Interviewer: The target is a hexapeptide-repeat transferase from Plantibacter: MARVYEEIEGRTGEVERYRHHPNGKGMVAARALIDPSAFIERTTFVEADADIRANAWIGAGTWIDRSAVIGEGAFIGANVHIGERCVIGRGARVGSDARLGADVQVAHGASVDRDARVADRTVVGSERPVMTEPTVRQTNRAPRRPRANGTDRFGKAA

The starting nanobody, numbered sequentially along its chain, is: QVQLVESGGGSVQAGGSLRLSCAASGKTSSIKTMGWFRQAPGKEREGVAALIKPGDKKYYADSVKGRFTVSLDNAKNTVYLQMNSLKPEDTALYYCAASDSFVGIISGSKDWPYWGQGTQVTVSA

A model of the two together, with the target as the first chain:
């Protein structure tokens, strides 16, 4: 009889349950919160308490560690490690082969280059941490609004 | 750039045990997953067991759970498959495989770039 869950034994001998996410067939912990619209490639692994939001796209061979949050429409490349409790902002892009340490925050729409090595607790692309609360309306000023104020004197037009 | 060499195959009566070894050499620090596949005559190659090095996670096909155990000796970059309570249907060519990615045995052999030559296991009734 076909099993819905895979039972995977951890380092200490504890068995955790994982399932294949329907959209992409990636391996996801039973305790992870995964939006049905998120795409998770077949060879990717998502740990417990991770929160994968709508329309996120997660490439092959990637590891999403415990309690990480992947924002709406975010793109995570192949062979990426997203450390514990990372917050990847709405529409952010993480290039293939990047390694993000624990507690990294990537701003809405920001990019992490391929092969990047991002140290623990780093904030990428903004001084302001990405909000994870779904009810914070004042911070939902359309993710694509990070455009420069029309001044190109600093050369940072988005 | 990774070489895998299997050993430990052989013939055994049903109910017996065998231990397979797979030594990895070359650029082994990038390997994230090592595992075992098997192919019986006339059948598709299938995943048997795997070990995911970060977190030391272990993964088994349903047909071998409780009978087979995968383990790793990090110092030797060697993965083992302890096969107990062997049955005739376990007869197959057993391959060691490795990957730089977090791959599962359910996804099939195409997601695994590195392979050994295989070692034969034959289980007589």
């Amino acid at each position: 009889m076909a099993r819905v869950y895979e039972e995977i034994e951890g380092r200490t001998g504890e068995v955790e349950r994982y399932r294949h996410h329907p959209n992409g067939k990636g391996m996801v912990a039973a305790r992870a919160l995964i939006d049905p619209s998120a795409f998770i490639e077949r060879t990717t692994f998502v740990e417990a308490d991770a929160d994968i939001r709508a329309n996120a796209w997660i490439g092959a061979g990637t590891w999403i560690d415990r309690s990480a949050v992947i924002g709406e429409g975010a793109f995570i490349g192949a062979n990426v490690h997203i450390g514990e409790r990372c917050v990847i902002g709405r529409g952010a892009r993480v290039g293939s082969d990047a390694r993000l340490g624990a507690d990294v925050q990537v701003a809405h729409g920001a990019s992490v280059d391929r092969d990047a090595r991002v140290a623990d607790r780093t904030v990428v692309g903004s001084e302001r941490p990405v909000m994870t609360e779904p009810t914070v309306r004042q911070t939902n000023r359309a993710p694509r609004r990070p455009r420069a104020n029309g001044t190109d004197r600093f050369g940072k037009a988005a | 750039q990774v070489q895998l060499v299997e050993s430990g195959g052989g013939s055994v009566q049903a109910g017996g045990s065998l231990r397979l070894s797979c030594a990895a050499s070359g650029k082994t620090s990038s390997i994230k997953t090592m595992g075992w596949f098997r192919q019986a005559p006339g059948k598709e190659r299938e995943g048997v067991a795997a070990l995911i090095k970060p977190g030391d996670k272990k993964y088994y096909a349903d047909s071998v759970k409780g009978r087979f155990t995968v383990s790793l000796d990090n110092a030797k970059n060697t993965v083992y498959l302890q096969m107990n309570s062997l049955k005739p249907e376990d007869t197959a060519l057993y391959y060691c495989a490795a990957s730089d990615s977090f791959v599962g045995i359910i996804s099939g052999s195409k997601d695994w770039p590195y392979w050994g030559q295989g070692t034969q296991v034959t289980v007589s009734a």

Designer: Every structure and every effect on binding discussed here is predicted by computation, not measured.

Interviewer: How does the binder change K58D fare?

Designer: The calculation disfavors it. K58, in CDR2, makes a backbone-to-backbone hydrogen bond with the target's E9, while the mutant has no reliably predicted pose. Aspartate has the same backbone groups, so the trouble may be a negative charge placed near that glutamate. The starting design remains the current lead.

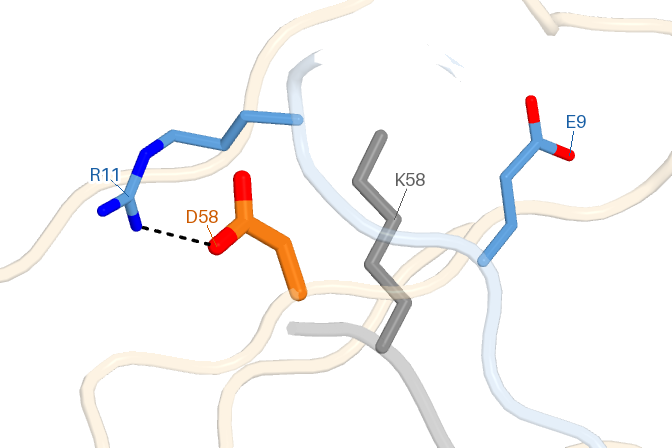
K58D beside target E9 and R11, with the old side chain gray, the new one orange and target residues blue. Each close-up shows one of several predicted models, with close polar atoms joined by dashes; the text goes by what most predictions agree on, which may be fewer bonds.

Interviewer: What about K57R/D111E?

Designer: The calculation is essentially indifferent, so neither change is kept. In CDR2, R57 preserves lysine's salt bridge to target E47 and its contact with I8, but loses target F45 and sits near the similarly charged R66. In CDR3, E111 still pairs with target R42 but leaves T43. Both changes conserve charge, which may be why they are tolerated.

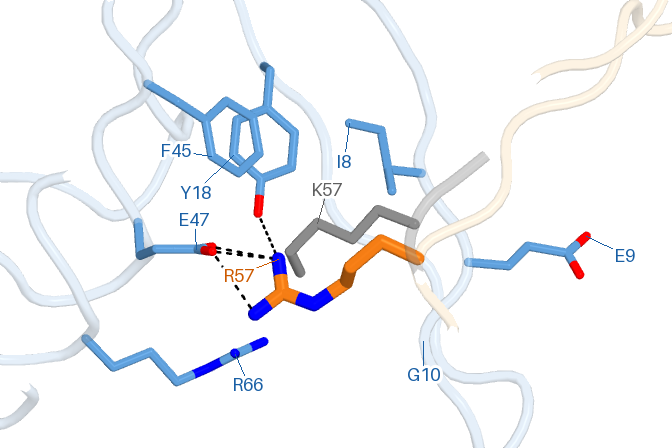
K57R among target I8, F45, E47 and R66.

Interviewer: And G104S/S107H, both in CDR3?

Designer: This mutant is strongly favored by the calculation and becomes the current lead. G104 has no consistent contact, whereas serine grazes target M27. S107 rests against target R42, and histidine hydrogen-bonds to that residue's backbone, plausibly anchoring the loop. The binder's K32 also gains a hydrogen bond to target N79, and its S101 meets target T43. The pair shares the credit.

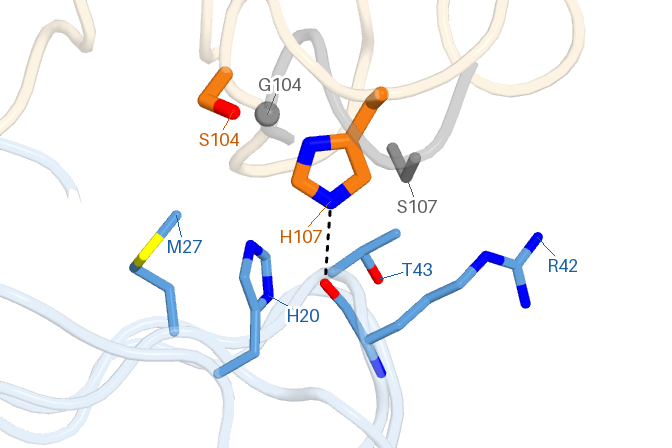
G104S and S107H near target H20, M27, R42 and T43.

Interviewer: What does G55D/S101T do to that design?

Designer: It is heavily disfavored. G55, in CDR2, has a backbone hydrogen bond with target R11. Aspartate loses it, lies against target W63 and brings its negative charge close to target E47. In CDR3, residue 101 shifts from target T43 to G61. Charge repulsion and lost glycine flexibility are both plausible costs, though the threonine may contribute.

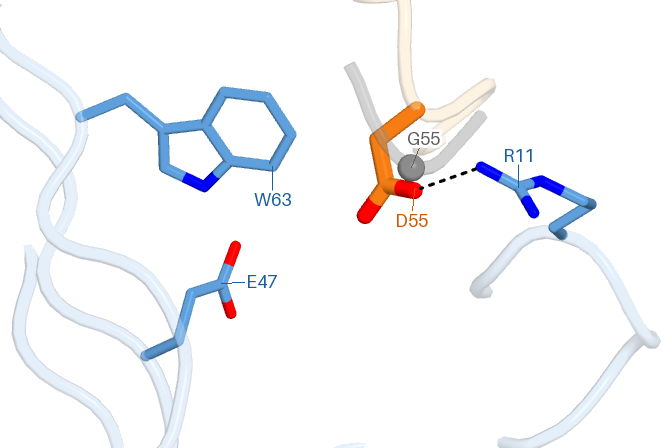
G55D with target R11, E47 and W63.

Interviewer: How about Y59F/F102W?

Designer: The calculation strongly disfavors it. In the current lead, Y59 of CDR2 touches target I8. F102 of CDR3 nestles among target F45, G61, T62 and W63, with a backbone hydrogen bond to T43. The mutant cannot be placed with confidence, so its contacts are unknown. Tryptophan may be too large for that niche, but the changes are not separated.

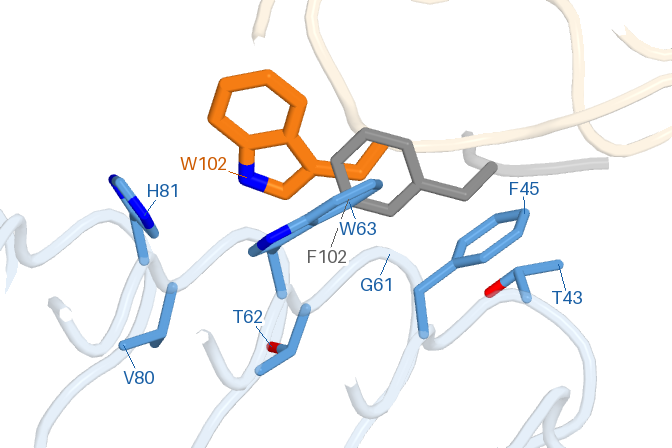
F102W amid target T43, F45, G61, T62 and W63.

Interviewer: What happens with I106R?

Designer: It is favored and is carried forward. In CDR3, isoleucine lies against target E6 and H20. Arginine keeps the E6 contact and adds a salt bridge to it, while the binder's Y59 picks up target M27. A long, positive side chain seems to suit this acidic neighbor better than a purely hydrophobic one.

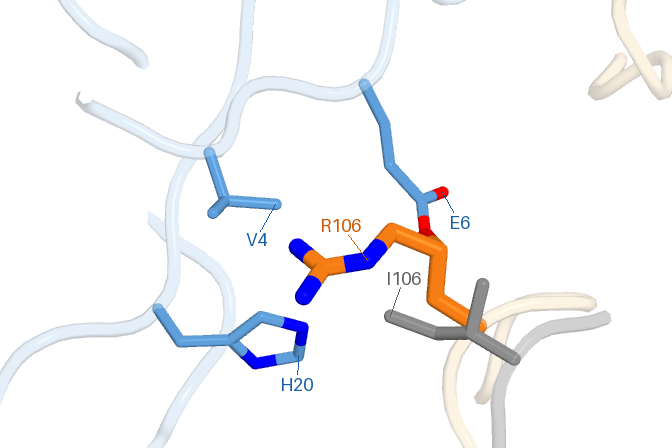
I106R near target V4, E6 and H20.

Interviewer: And R106P at the same position?

Designer: Proline is strongly disfavored. It still touches target E6 but cannot form the salt bridge. CDR2 also loses contacts: G55 with target R11, K57 with target F45, and Y59 with target M27. That spread suggests proline's rigid backbone disturbs how the binder sits, beyond simply removing a charge.

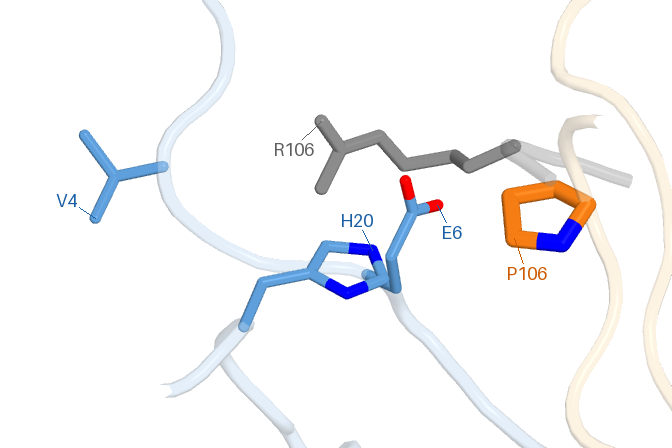
R106P near target V4, E6 and H20.

Interviewer: Where does K32Y/Y59V land?

Designer: Far behind the current lead, sharply disfavored by the calculation. K32, in CDR1, hydrogen-bonds to target N79 and the backbone of G61, whereas tyrosine only skims them and H81. Y59 spans target E6, I8 and M27, but the smaller valine reaches only I8. Other CDR2 contacts with target W63 and R11 disappear too. Either change could be responsible.

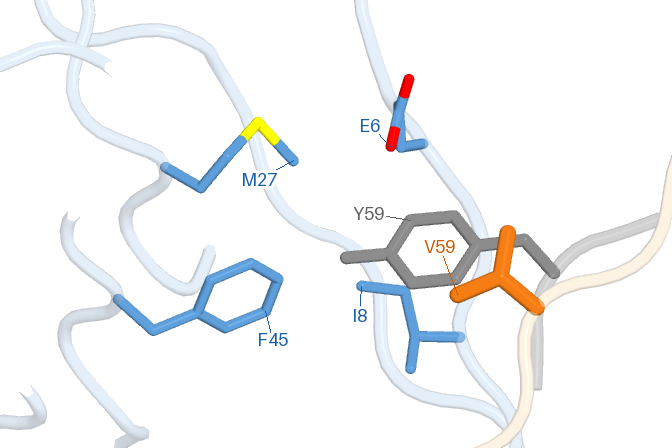
Y59V with target E6, I8, M27 and F45.

Interviewer: What of K32Q/G55Q?

Designer: That pair is also strongly disfavored. Glutamine at 32 can donate hydrogen bonds, yet it reproduces neither of lysine's and merely brushes target N79 and H81. Q55 leans on target W63 and loses the backbone bond to R11, while the binder's P54 loses W63. The added side chain may be displacing its neighbor.

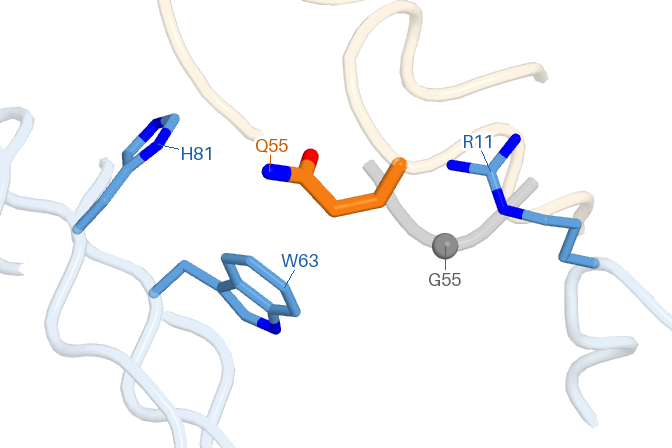
G55Q with target R11, W63 and H81.

Interviewer: And R106L/H107S?

Designer: The calculation disfavors this mutant by a wide margin. Leucine touches target E6 without a salt bridge. Serine, the original residue at 107, loses the hydrogen bond to target R42 and finds no lasting contact. The binder's Y59 also leaves target E6 and M27. Removing neighboring polar anchors together probably loosens CDR3.

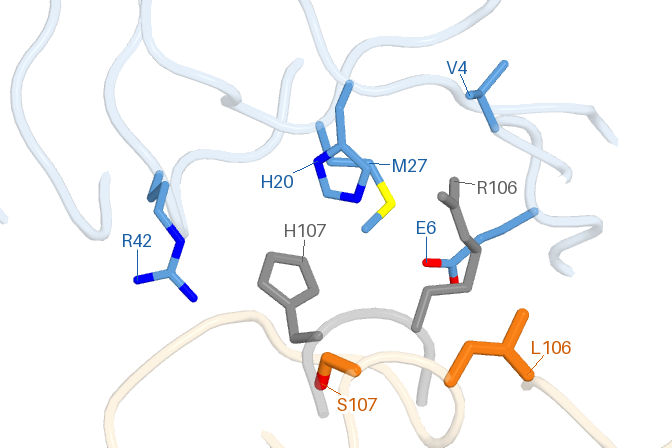
R106L and H107S near target E6, H20 and R42.

Interviewer: How does G55Y/K58R come out?

Designer: Strongly disfavored. Y55 lies against target W63 and H81 and even hydrogen-bonds to H81, but gives up the backbone bond with R11. R58 keeps its backbone bond to target E9, though it loses lysine's additional contact there. The binder's P54 loses target W63, and its F102 loses the hydrogen bond to target T43. New contacts apparently fail to compensate for a disturbed fit.

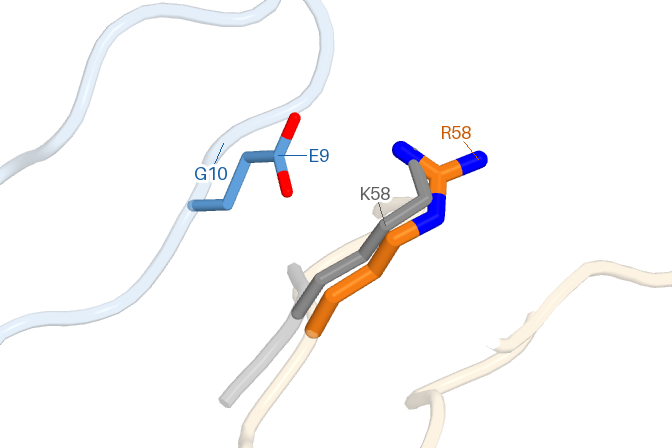
K58R beside target E9 and G10.

Interviewer: What about K32N/P54Y?

Designer: It is neither favored nor disfavored, and the current lead stays. N32 loses lysine's hydrogen bonds, while Y54 in CDR2 extends proline's contact with target W63 to H81. The binder's D56 gains a salt bridge to target R11 as G55 loses its bond there. Gains may offset losses, and neither the K32 bonds nor the G55 bond appears indispensable.

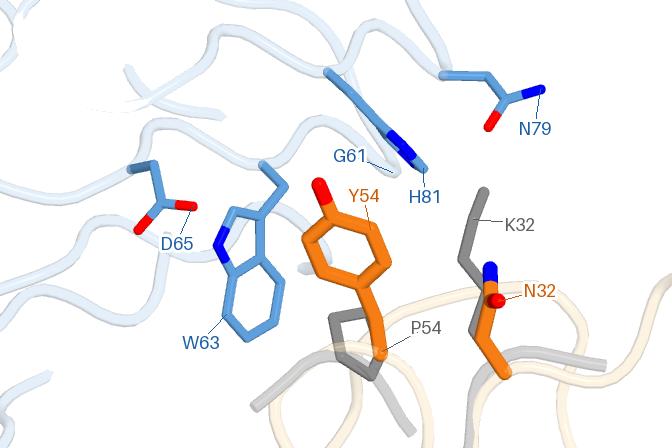
P54Y and K32N near target G61, W63, N79 and H81.

Interviewer: And Y59F/I105F?

Designer: The calculation favors it, and both changes join the current lead. The contacts do not explain why. F59 trades tyrosine's contacts with target E6, I8 and M27 for a light touch on E7 and I8. In CDR3, F105 just reaches target E6, where isoleucine has no stable contact. The binder's R106 even loses its salt bridge, so that bond may not be arginine's whole value. Since F59 is acceptable here, suspicion in the earlier pair shifts toward F102W.

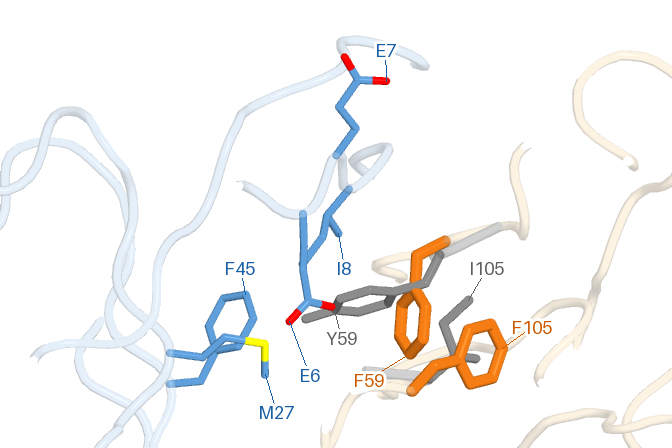
Y59F and I105F near target E6, E7, I8 and M27.

Interviewer: What is the result for G55F/D111M?

Designer: It is heavily disfavored. F55 meets target W63 at the expense of the backbone bond to R11. Uncharged M111 loses the salt bridge to target R42 and hardly reaches T43. The binder's F102 loses its bond to target T43 and S104 leaves target M27, although R106 regains its salt bridge. Crowding at 55 and the missing charge at 111 could both matter.

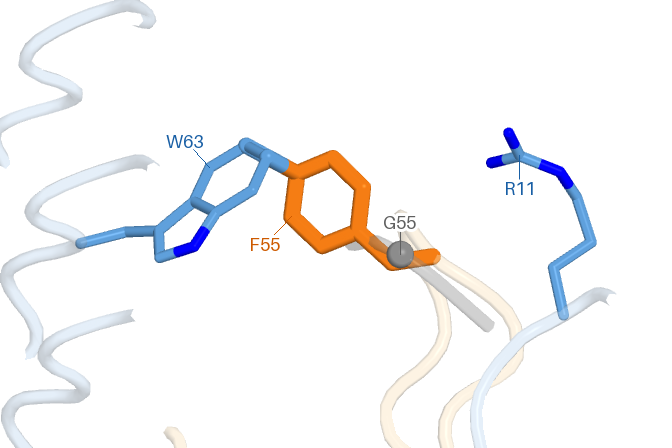
G55F with target R11 and W63.

Interviewer: And H107T alone?

Designer: Threonine is disfavored by the calculation. It makes only glancing contact with target R42 and seems too short to reach the backbone as histidine does. The binder's S104 also loses a hydrogen bond to target E6. Its R106 gains bonds to target E6 and the backbone of R3, yet the mutant still trails. This single change supports a role for histidine itself.

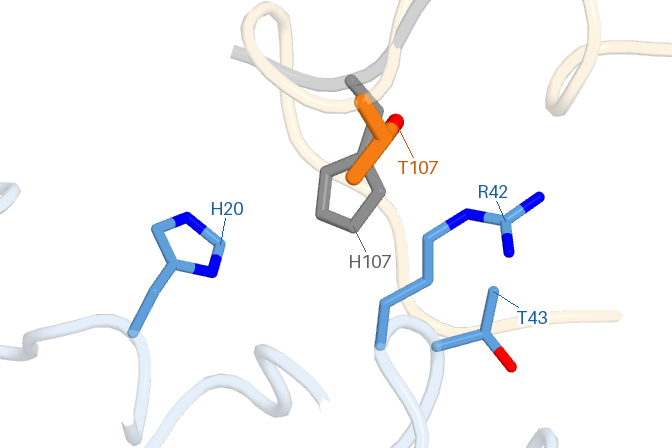
H107T near target H20, R42 and T43.

Interviewer: What does D56M do?

Designer: The calculation shows no real preference, so D56 stays. Both aspartate and methionine lie against target R11, and the binder's R106 gains a hydrogen bond to the backbone of target R3. A negative charge seems unnecessary at this CDR2 position, despite the neighboring arginine.

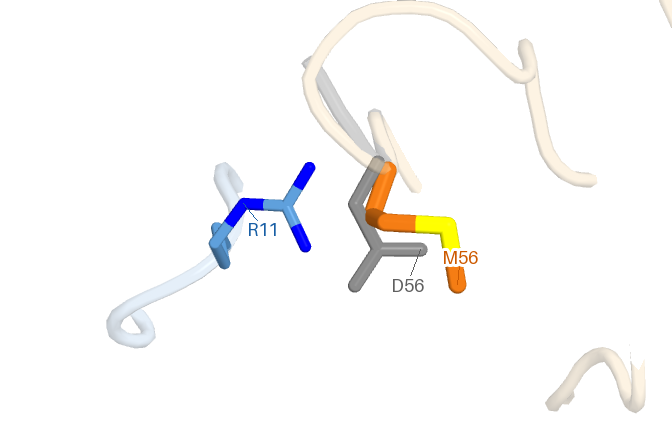
D56M beside target R11.

Interviewer: Which design is best overall?

Designer: The one carrying Y59F/G104S/I105F/I106R/S107H. It is strongly favored over the start, and its interface is predicted with confidence. Its sequence is: QVQLVESGGGSVQAGGSLRLSCAASGKTSSIKTMGWFRQAPGKEREGVAALIKPGDKKFYADSVKGRFTVSLDNAKNTVYLQMNSLKPEDTALYYCAASDSFVSFRHGSKDWPYWGQGTQVTVSA

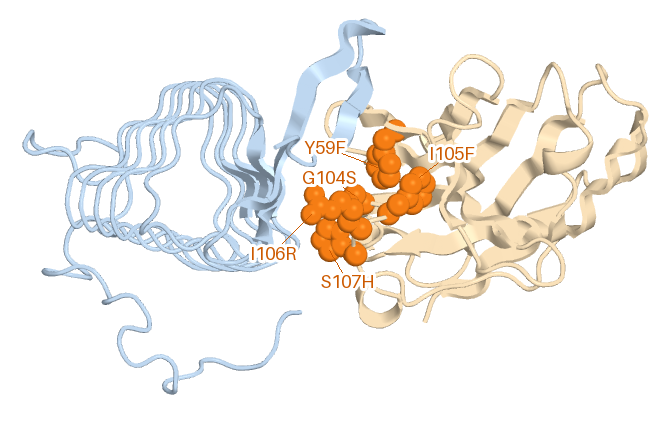
The final complex, with the target pale blue, the binder pale orange and side chains that differ from the start as orange spheres.

Interviewer: So what does this target want from a binder?

Designer: The predictions favor nonpolar contact with the target's F45 and W63, surrounded by polar anchors. The binder's F102 and I52 cover that patch, along with K57, whose positive tip pairs with target E47. Binder G55 and K58 make backbone bonds to target R11 and E9, and K32 bonds to target N79.

In CDR3, they favor arginine at 106, lying along target V4, E6 and H20, and histidine at 107 to reach the backbone of target R42. An acidic residue at 111 pairs with that arginine. Serine at 104, which bonds to target E6, and phenylalanines at 59 and 105 belong to the favored design, though each arrives with another change. Position 56 tolerates methionine.

The predictions argue against aspartate at 58, proline at 106 and threonine at 107. From paired changes only, they also caution against tryptophan at 102, valine at 59, leucine at 106 and losing the charge at 111. Every mutant replacing G55 is strongly disfavored, always alongside a second change, so glycine is the safest choice there.